The target was a bacterial acyl-CoA thioesterase with this sequence: MTNEQMLAFSNQDRFAAHCGCELIEACNGKAKTRMVVKKEHLNGAGVVHGGAIFTLADFAFAMASNSHGNLALAINVTVSFMTAVKTGVLTAEVNEISRNHKLAAYVMRVTGEKGDLVASLQGTVYRKKDQLPLNSAVPTD

The starting binder was a nanobody with this sequence: QVQLVETGGGLVQPGGSLRLSCTASGFTGIIGRETWYRQAPGKQRELVAVIYSSSGSTNYTDSVRGRFTISRDNTKNMVYLQMNSLKPEDTAVYYCNVGGSDSWGQGTQVTVSS

Computed backbone of the complex, before any changes:
């Protein structure tokens, strides 16, 4: 898929947008995303919510797994949270480790500004023959 | 309730410039990104530009890269699209969108014609 197509697809993810996730790059089973930590990301202990970290990584995972043009649907994701974070910028990187006609597997890492590991993830997708839905609905009038 | 108002469209000759503005109200929570789309007659709506609220990073479709600039004024809560070197193929209704909202304004018409 082209960079323009990946950008358009990324813009359809409303939950990632709500959480402040940004697409840096996505192509050929790889993706990189970023999130600037805001107070709304913090849990009751004053550190970044595990759900926010997961959402950032999941956004990168979706971009990477759909970068081949087929619709890819997540089957499972496993996450381990390594380091608590309060501020700064979090970066998620996703790499494809295996792909066939039906399944693909990915590893994901979330790092802080200093490159420290914040979370480690692995996930798999089911690959459909259907193409990505890239167009928004048009106004009838 | 999210409401969007686009302004600044008009008729301009090829090579001309326009600046579009977008005001948005009724939001709660994080606004992670703001986007300009356009729709030409008989075509589907297409992405033009995106700005990410937290970092100020921007991205563009290839057809407008280097000619259009998306920007934001945080003090006025306004988003702009500066359009330079306009071409007839830029003729469309331009819409802004916040956070991937289902809410759309009426848009603003841009017509590039000699």
């Amino acid at each position: 898929m082209t960079n323009e197509q990946m950008l358009a697809f990324s813009n359809q993810d409303r939950f990632a947008a709500h959480c402040g996730c940004e697409l840096i790059e996505a192509c050929n089973g790889k993706a990189k995303t970023r999130m600037v930590v805001k107070k709304e990301h913090l849990n009751g202990a004053g550190v970044v919510h595990g759900g926010a970290i997961f959402t950032l990584a999941d956004f990168a995972f979706a971009m990477a797994s759909n970068s081949h043009g087929n619709l890819a649907l997540a089957i499972n994701v496993t996450v381990s949270f390594m380091t608590a974070v309060k501020t700064g910028v979090l970066t998620a990187e996703v790499n494809e480790i295996s792909r066939n006609h039906k399944l693909a597997a990915y590893v994901m890492r979330v790092t802080g500004e200093k490159g420290d590991l914040v979370a480690s993830l692995q996930g798999t997708v089911y690959r459909k023959k259907d193409q990505l839905p890239l167009n928004s609905a048009v106004p009838t009038d | 309730q999210v409401q969007l108002v686009e302004t600044g469209g008009g008729l301009v000759q090829p090579g001309g410039s326009l600046r579009l503005s977008c005001t948005a109200s009724g939001f709660t929570g994080i606004i992670g990104r703001e986007t300009w789309y356009r729709q030409a007659p008989g075509k589907q709506r297409e992405l033009v530009a995106v700005i990410y609220s937290s970092s100020g990073s921007t991205n563009y479709t290839d057809s407008v890269r280097g000619r259009f600039t998306i920007s934001r004024d945080n003090t006025k809560n306004m988003v702009y699209l500066q359009m330079n070197s306009l071409k007839p193929e830029d003729t469309a209704v331009y819409y802004c969108n916040v956070g991937g909202s289902d809410s759309w304004g009426q848009g603003t018409q841009v017509t590039v014609s000699s």

The site combined helical target residues, including L7, N11, R14, A17, H18, E40 and H41, with strand residues E22, L23, R34 and V36. Numbering runs sequentially along each chain and follows no antibody scheme. All structures and binding effects described here were computed, and experiments might show otherwise.

At the start, the binder's CDR1 loop touched target N11, A17, E40 and H41. CDR2 lay against the strands and target L7, CDR3 met target R14, and the framework reached target E4, L7 and N135. Each variant carried substitutions in the best binder so far, called the baseline.

As a variant of the starting design, D102Y was predicted to be a stronger binder. The CDR3 aspartate had formed a salt bridge with target R14, and the tyrosine packed against that arginine instead. An aromatic ring can lie along an arginine side chain and costs less to withdraw from water than a carboxylate, which may have outweighed the lost charge pair. D102Y entered the baseline.

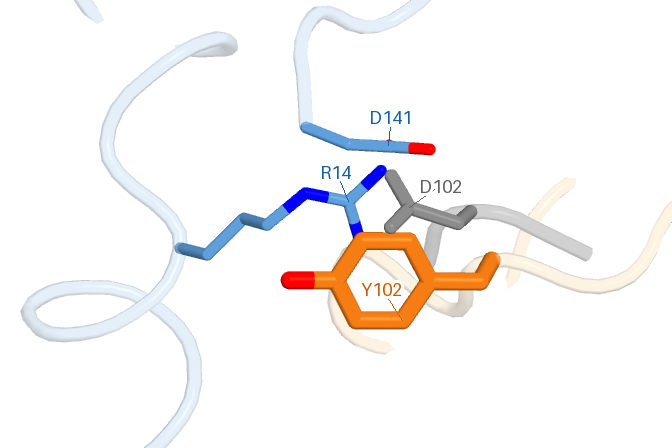
D102Y is shown near target R14 and D141, with the old side chain gray, the new one orange and target residues blue. Dashes in these pictures mark polar contacts in a single prediction; the text counts only contacts that most of the models share.

Together, R33K and Y52G greatly weakened predicted affinity. In CDR1, R33 had hydrogen-bonded to the backbone of target N11 and rested against N11 and A17. In CDR2, Y52 had lain against target E22 and bonded to the backbone of L23. The variant could not be placed reliably on the target, and this pair alone did not show which substitution was responsible.

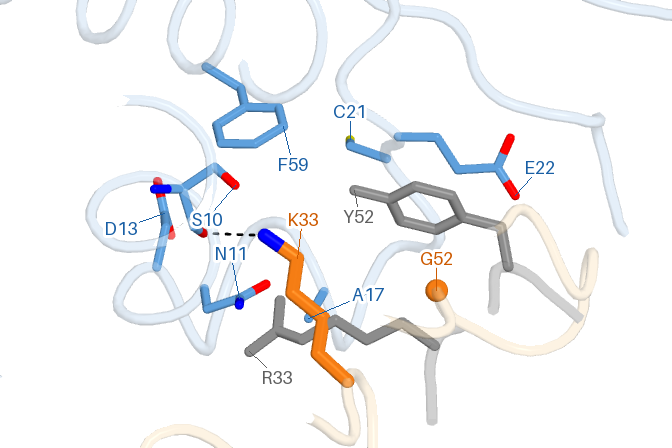
R33K and Y52G are shown with target N11, D13, A17, E22 and nearby residues.

Computed binding after R33K alone was also much weaker, again with no dependable placement. The lysine was therefore enough to cause a large loss. Since it kept the positive charge, the site probably depended on arginine's longer reach or its flat guanidinium group, which can donate several hydrogen bonds.

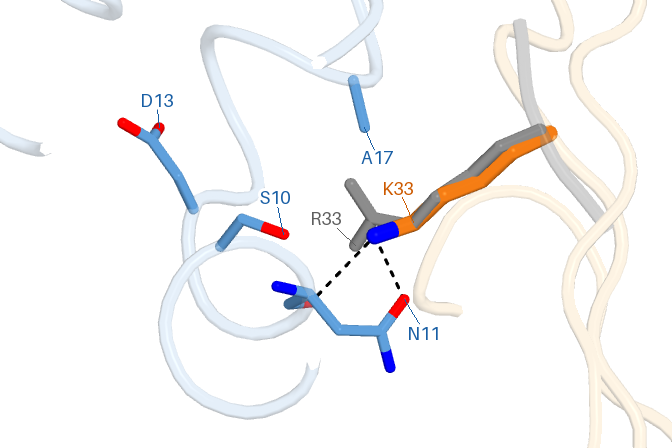
R33K is shown with target S10, N11, D13 and A17.

Relative to the baseline, G32S with Y102R made the modelled interaction weaker. Binder G32 had grazed target A17 and G20, while Y102 had packed against target R14. Serine may have crowded CDR1, or the new arginine may have repelled R14, but the variant's position was too uncertain to support either explanation.

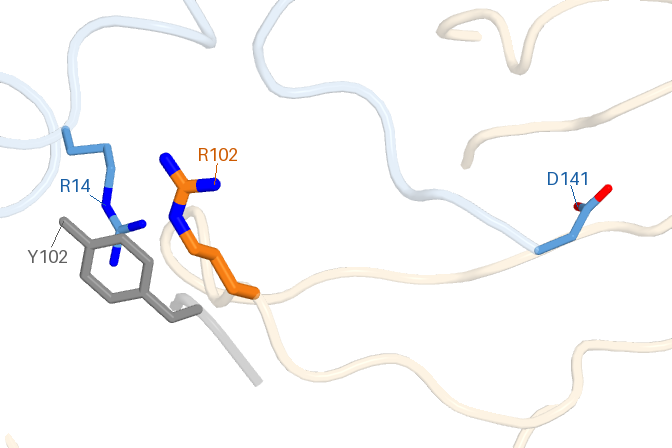
Y102R is shown with target R14 and D141.

The S55T variant, set against the baseline, was a weaker binder in the prediction. The CDR2 serine had hydrogen-bonded to target E22 and R34. Threonine retained the hydroxyl, but its extra methyl group may have hindered that group from facing both partners. No trustworthy structure emerged to confirm this.

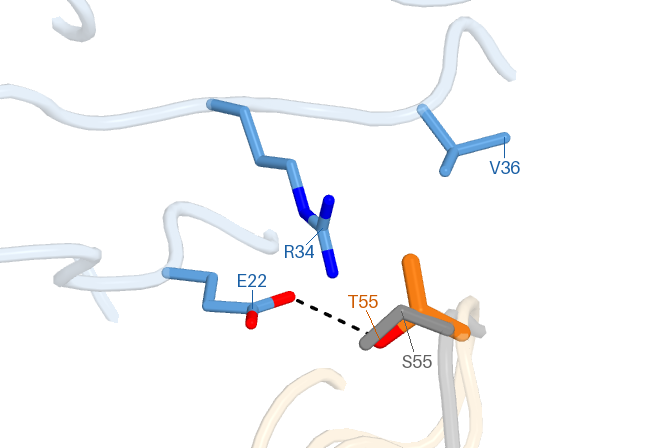
S55T is shown with target E22, R34 and V36.

As a variant of the baseline, G99V was expected to bind more weakly. The CDR3 glycine had made only glancing contact with target A17, and the valine's contacts could not be established. A branched, nonpolar side chain may have suited neither the loop's shape nor the surface opposite.

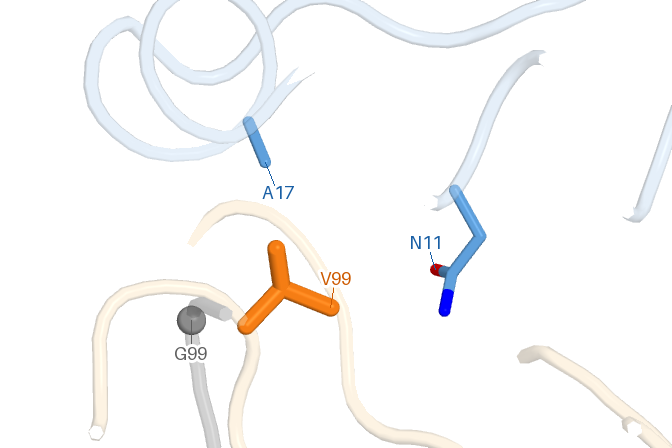
G99V is shown with target N11 and A17.

Combining I30V and G32L sharply reduced predicted affinity. Binder I30 had packed against target K38, E40 and H41, and G32 had sat just within reach of target A17 and G20. Valine could have loosened the packing, and leucine could have overfilled a narrow space. With both changed and the binding geometry unresolved, neither could be singled out.

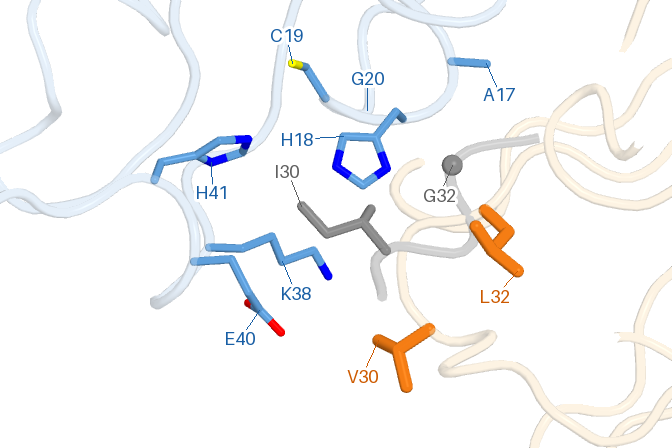
I30V and G32L are shown with the variant laid onto the earlier design's pose, near target A17, G20, K38, E40 and H41.

Predicted binding after G99N was much stronger. Where glycine had only brushed target A17, asparagine packed against A17 and H18 and hydrogen-bonded to H18. Given the result with valine, the benefit probably came from the amide's shape and polarity more than from added bulk.

Elsewhere, binder G32 gained a backbone-to-backbone hydrogen bond with target A17, and the backbone of binder S54 bonded to target E22. Binder Y52 exchanged its hydrogen bond to target L23 for packing. G99N joined D102Y in the baseline.

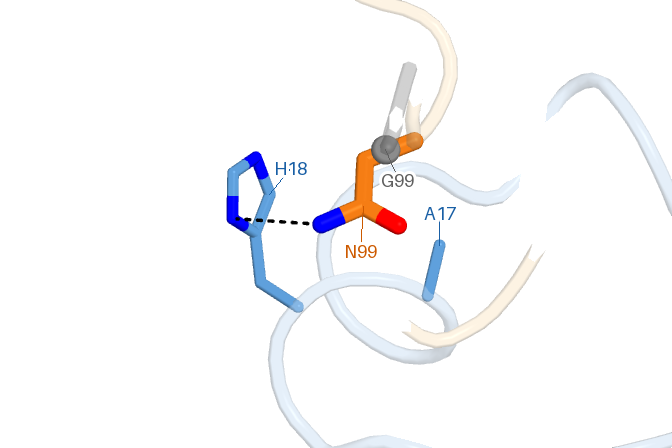
G99N is shown with target A17 and H18.

Relative to this new baseline, R33K made the computed interaction far weaker. Arginine had bonded to the backbones of target N11 and D13 as well as the N11 side chain. Lysine kept the side-chain bond and the packing against N11 and A17, but its only backbone partner was target S10.

In CDR2, S54 and S55 lost their backbone bonds to target E22, and Y52 lost its packing against target L23, although framework T61 gained a bond to target E4. Arginine's ability to span separate backbone carbonyls thus appeared to help seat the neighbouring loop too.

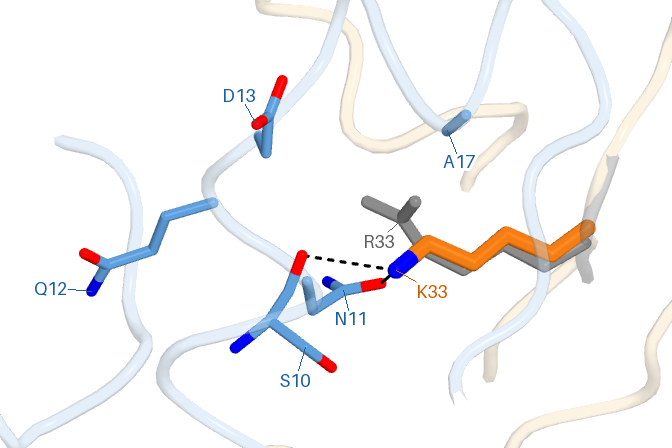
R33K is shown with target S10, N11, Q12, D13 and A17.

The pairing of S54G and S101T improved predicted affinity. Binder position 54 kept its backbone bond to target E22 but gave up packing against V36. Neither serine nor threonine at binder position 101 touched the target consistently, while F27 in CDR1 gained contact with target H18. These contacts did not clearly explain the improvement, which may have reflected a change in loop conformation. Both substitutions were carried forward, with their separate contributions unknown.

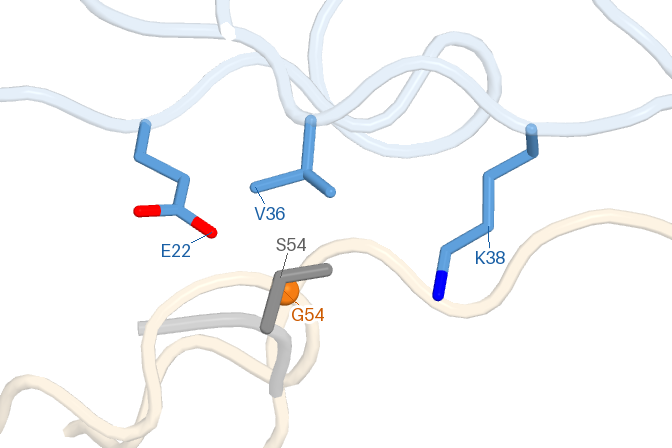
S54G is shown with target E22, V36 and K38.

The S57W variant, set against that baseline, was a weaker binder in the model. The CDR2 serine had lightly touched target R34, whereas tryptophan found no lasting partner. Binder Y52 regained its bond to the backbone of target L23, so the contacts gave no clear reason for the decline. The large ring may simply have been awkward to accommodate.

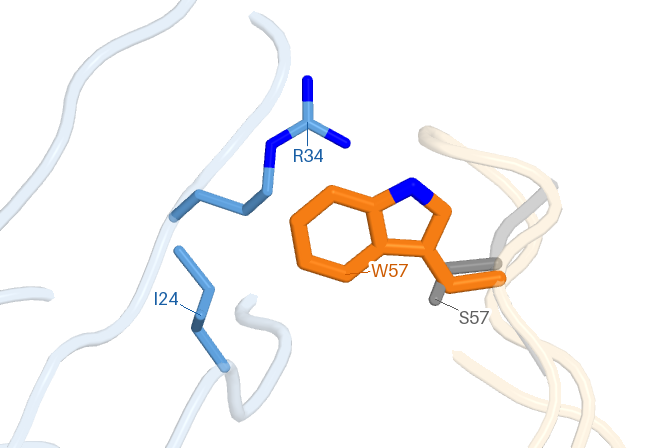
S57W is shown with target I24 and R34.

As a variant of the baseline, Y52N was predicted to bind more weakly. Asparagine still lay against target E22, and framework Y37 gained a hydrogen bond to target N11. The smaller amide probably covered less of the target strand than the aromatic ring had, even though its partner was unchanged.

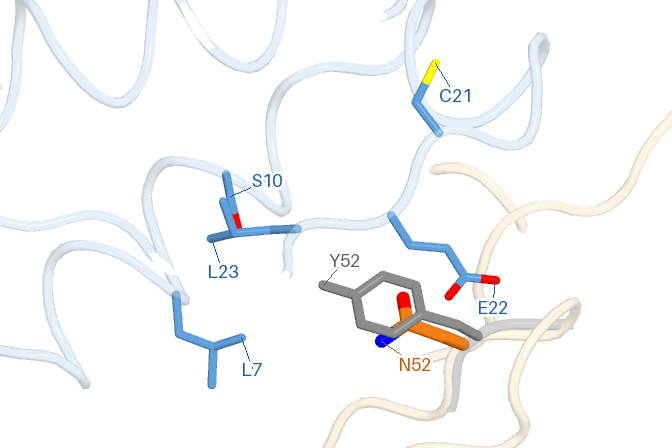
Y52N is shown with target L7, S10, C21, E22 and L23.

R33I severely weakened computed affinity. Isoleucine could not reproduce arginine's hydrogen bonds to target N11 and D13, and it also lost the packing against N11 and A17, merely grazing target L23. The binder shifted, and its G32 lost the backbone bond to target A17. Like the lysine variants, this suggested that R33 was a polar anchor that helped orient the binder.

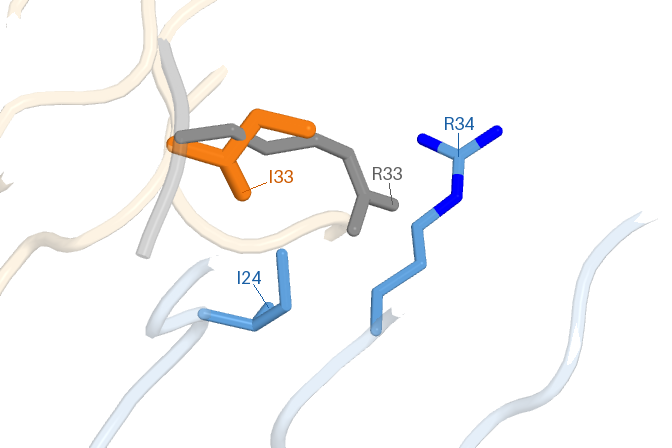
R33I is shown with the old binder laid onto the new pose, near target I24 and R34.

Modelled binding after Y52S was much weaker. Serine maintained contact with target E22, but binder L47 and T61 lost their packing against target A8 and E4, respectively. Binder Y102 also lost a hydrogen bond that it had been making to target R14. Serine fared worse than the larger asparagine, consistent with bulk at position 52 supporting the wider interface.

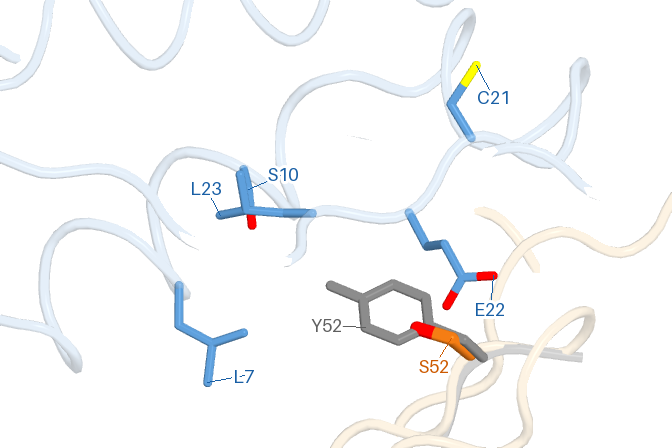
Y52S is shown with target L7, S10, C21, E22 and L23.

Relative to the baseline, S55G with N59Y made the predicted interaction far weaker. Glycine kept the backbone bond to target E22 but lost serine's side-chain bonds to E22 and R34, along with its packing against R34. Tyrosine preserved asparagine's contact with target L7 and added bonds to the backbones of target L23 and I24. Loss of the serine hydroxyl was a plausible cause, although a poorly accommodated tyrosine could not be excluded.

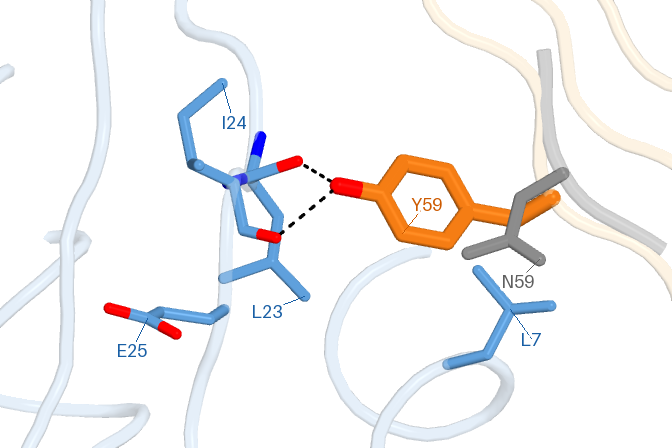
N59Y is shown with target L7, L23, I24 and E25.

The I30D variant, set against the baseline, was expected to be a weaker binder. Isoleucine had nestled against target C19, K38, E40 and H41. Aspartate packed only against K38, forming a salt bridge with it but also approaching the like-charged E40. Binder F27 lost its contact with target H18, and binder G32 and N99 lost their hydrogen bonds to target A17 and H18. The new charge pair apparently could not repay the repulsion and lost contacts.

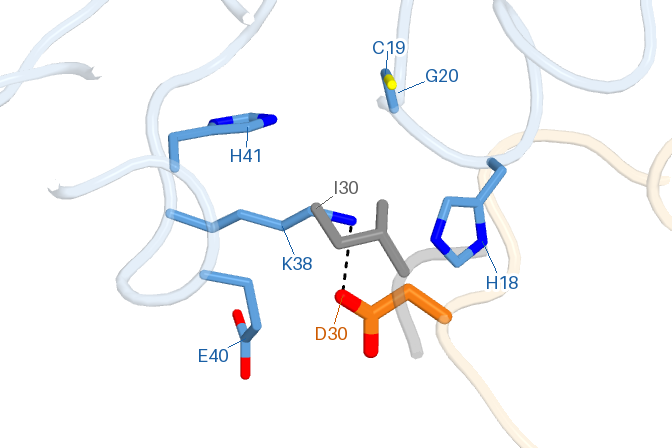
I30D is shown with target H18, C19, G20, K38, E40 and H41.

As a variant of the baseline, T35N was predicted to bind about equally well. The CDR1 threonine had scarcely reached target N11, whereas asparagine hydrogen-bonded to it, as did binder Y37. Binder Y52 also bonded to the backbone of target L23, but binder F27 and L47 lost their packing against target H18 and A8. The gains and losses may have cancelled, and the substitution was not kept.

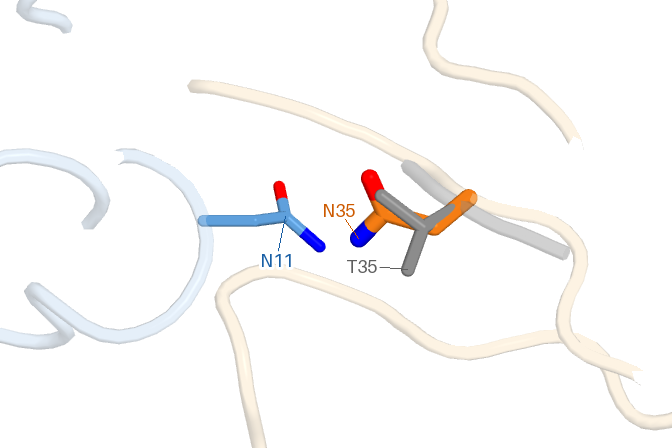
T35N is shown with target N11.

The best design overall carried S54G, G99N, S101T and D102Y. Its interface was modelled with confidence, and its predicted binding was far stronger than that of the starting nanobody.

Its sequence was: QVQLVETGGGLVQPGGSLRLSCTASGFTGIIGRETWYRQAPGKQRELVAVIYSGSGSTNYTDSVRGRFTISRDNTKNMVYLQMNSLKPEDTAVYYCNVNGTYSWGQGTQVTVSS

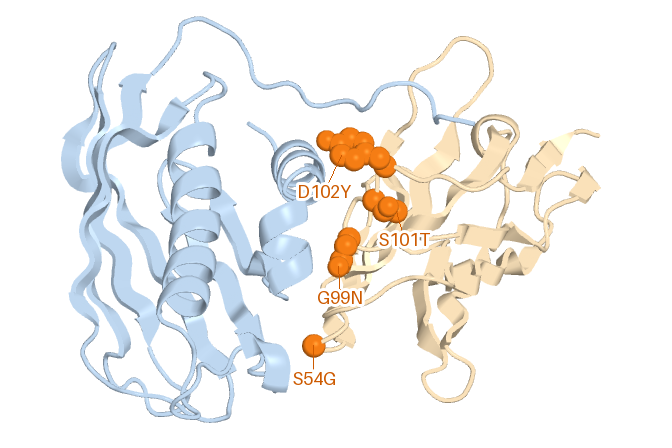
The whole final complex is shown with the target pale blue, the binder pale orange and the side chains that differ from the start as orange spheres.

Against this target, the predictions favored an arginine at binder position 33 to engage the backbone of target N11 and D13, and an asparagine at 99 to meet target A17 and H18. They preferred tyrosine at 52 against target E22, tyrosine at 102 against target R14, serine at 55 between target E22 and R34, and nonpolar isoleucine at 30 against target C19, K38, E40 and H41. Glycine at 54 and threonine at 101 were favored as a pair. Glycine at 32 lay backbone to backbone with target A17, though its replacements were never tested alone, and the framework contacts with target E4, L7, A8, N135 and P139 were never probed by substitution.

The predictions disfavored lysine or isoleucine at binder position 33, small side chains at 52, aspartate at 30, threonine at 55, tryptophan at 57 and valine at 99. On the whole, they favored side chains that matched the local shape and hydrogen-bond geometry, and conserving a charge or adding a hydrogen bond was not enough by itself.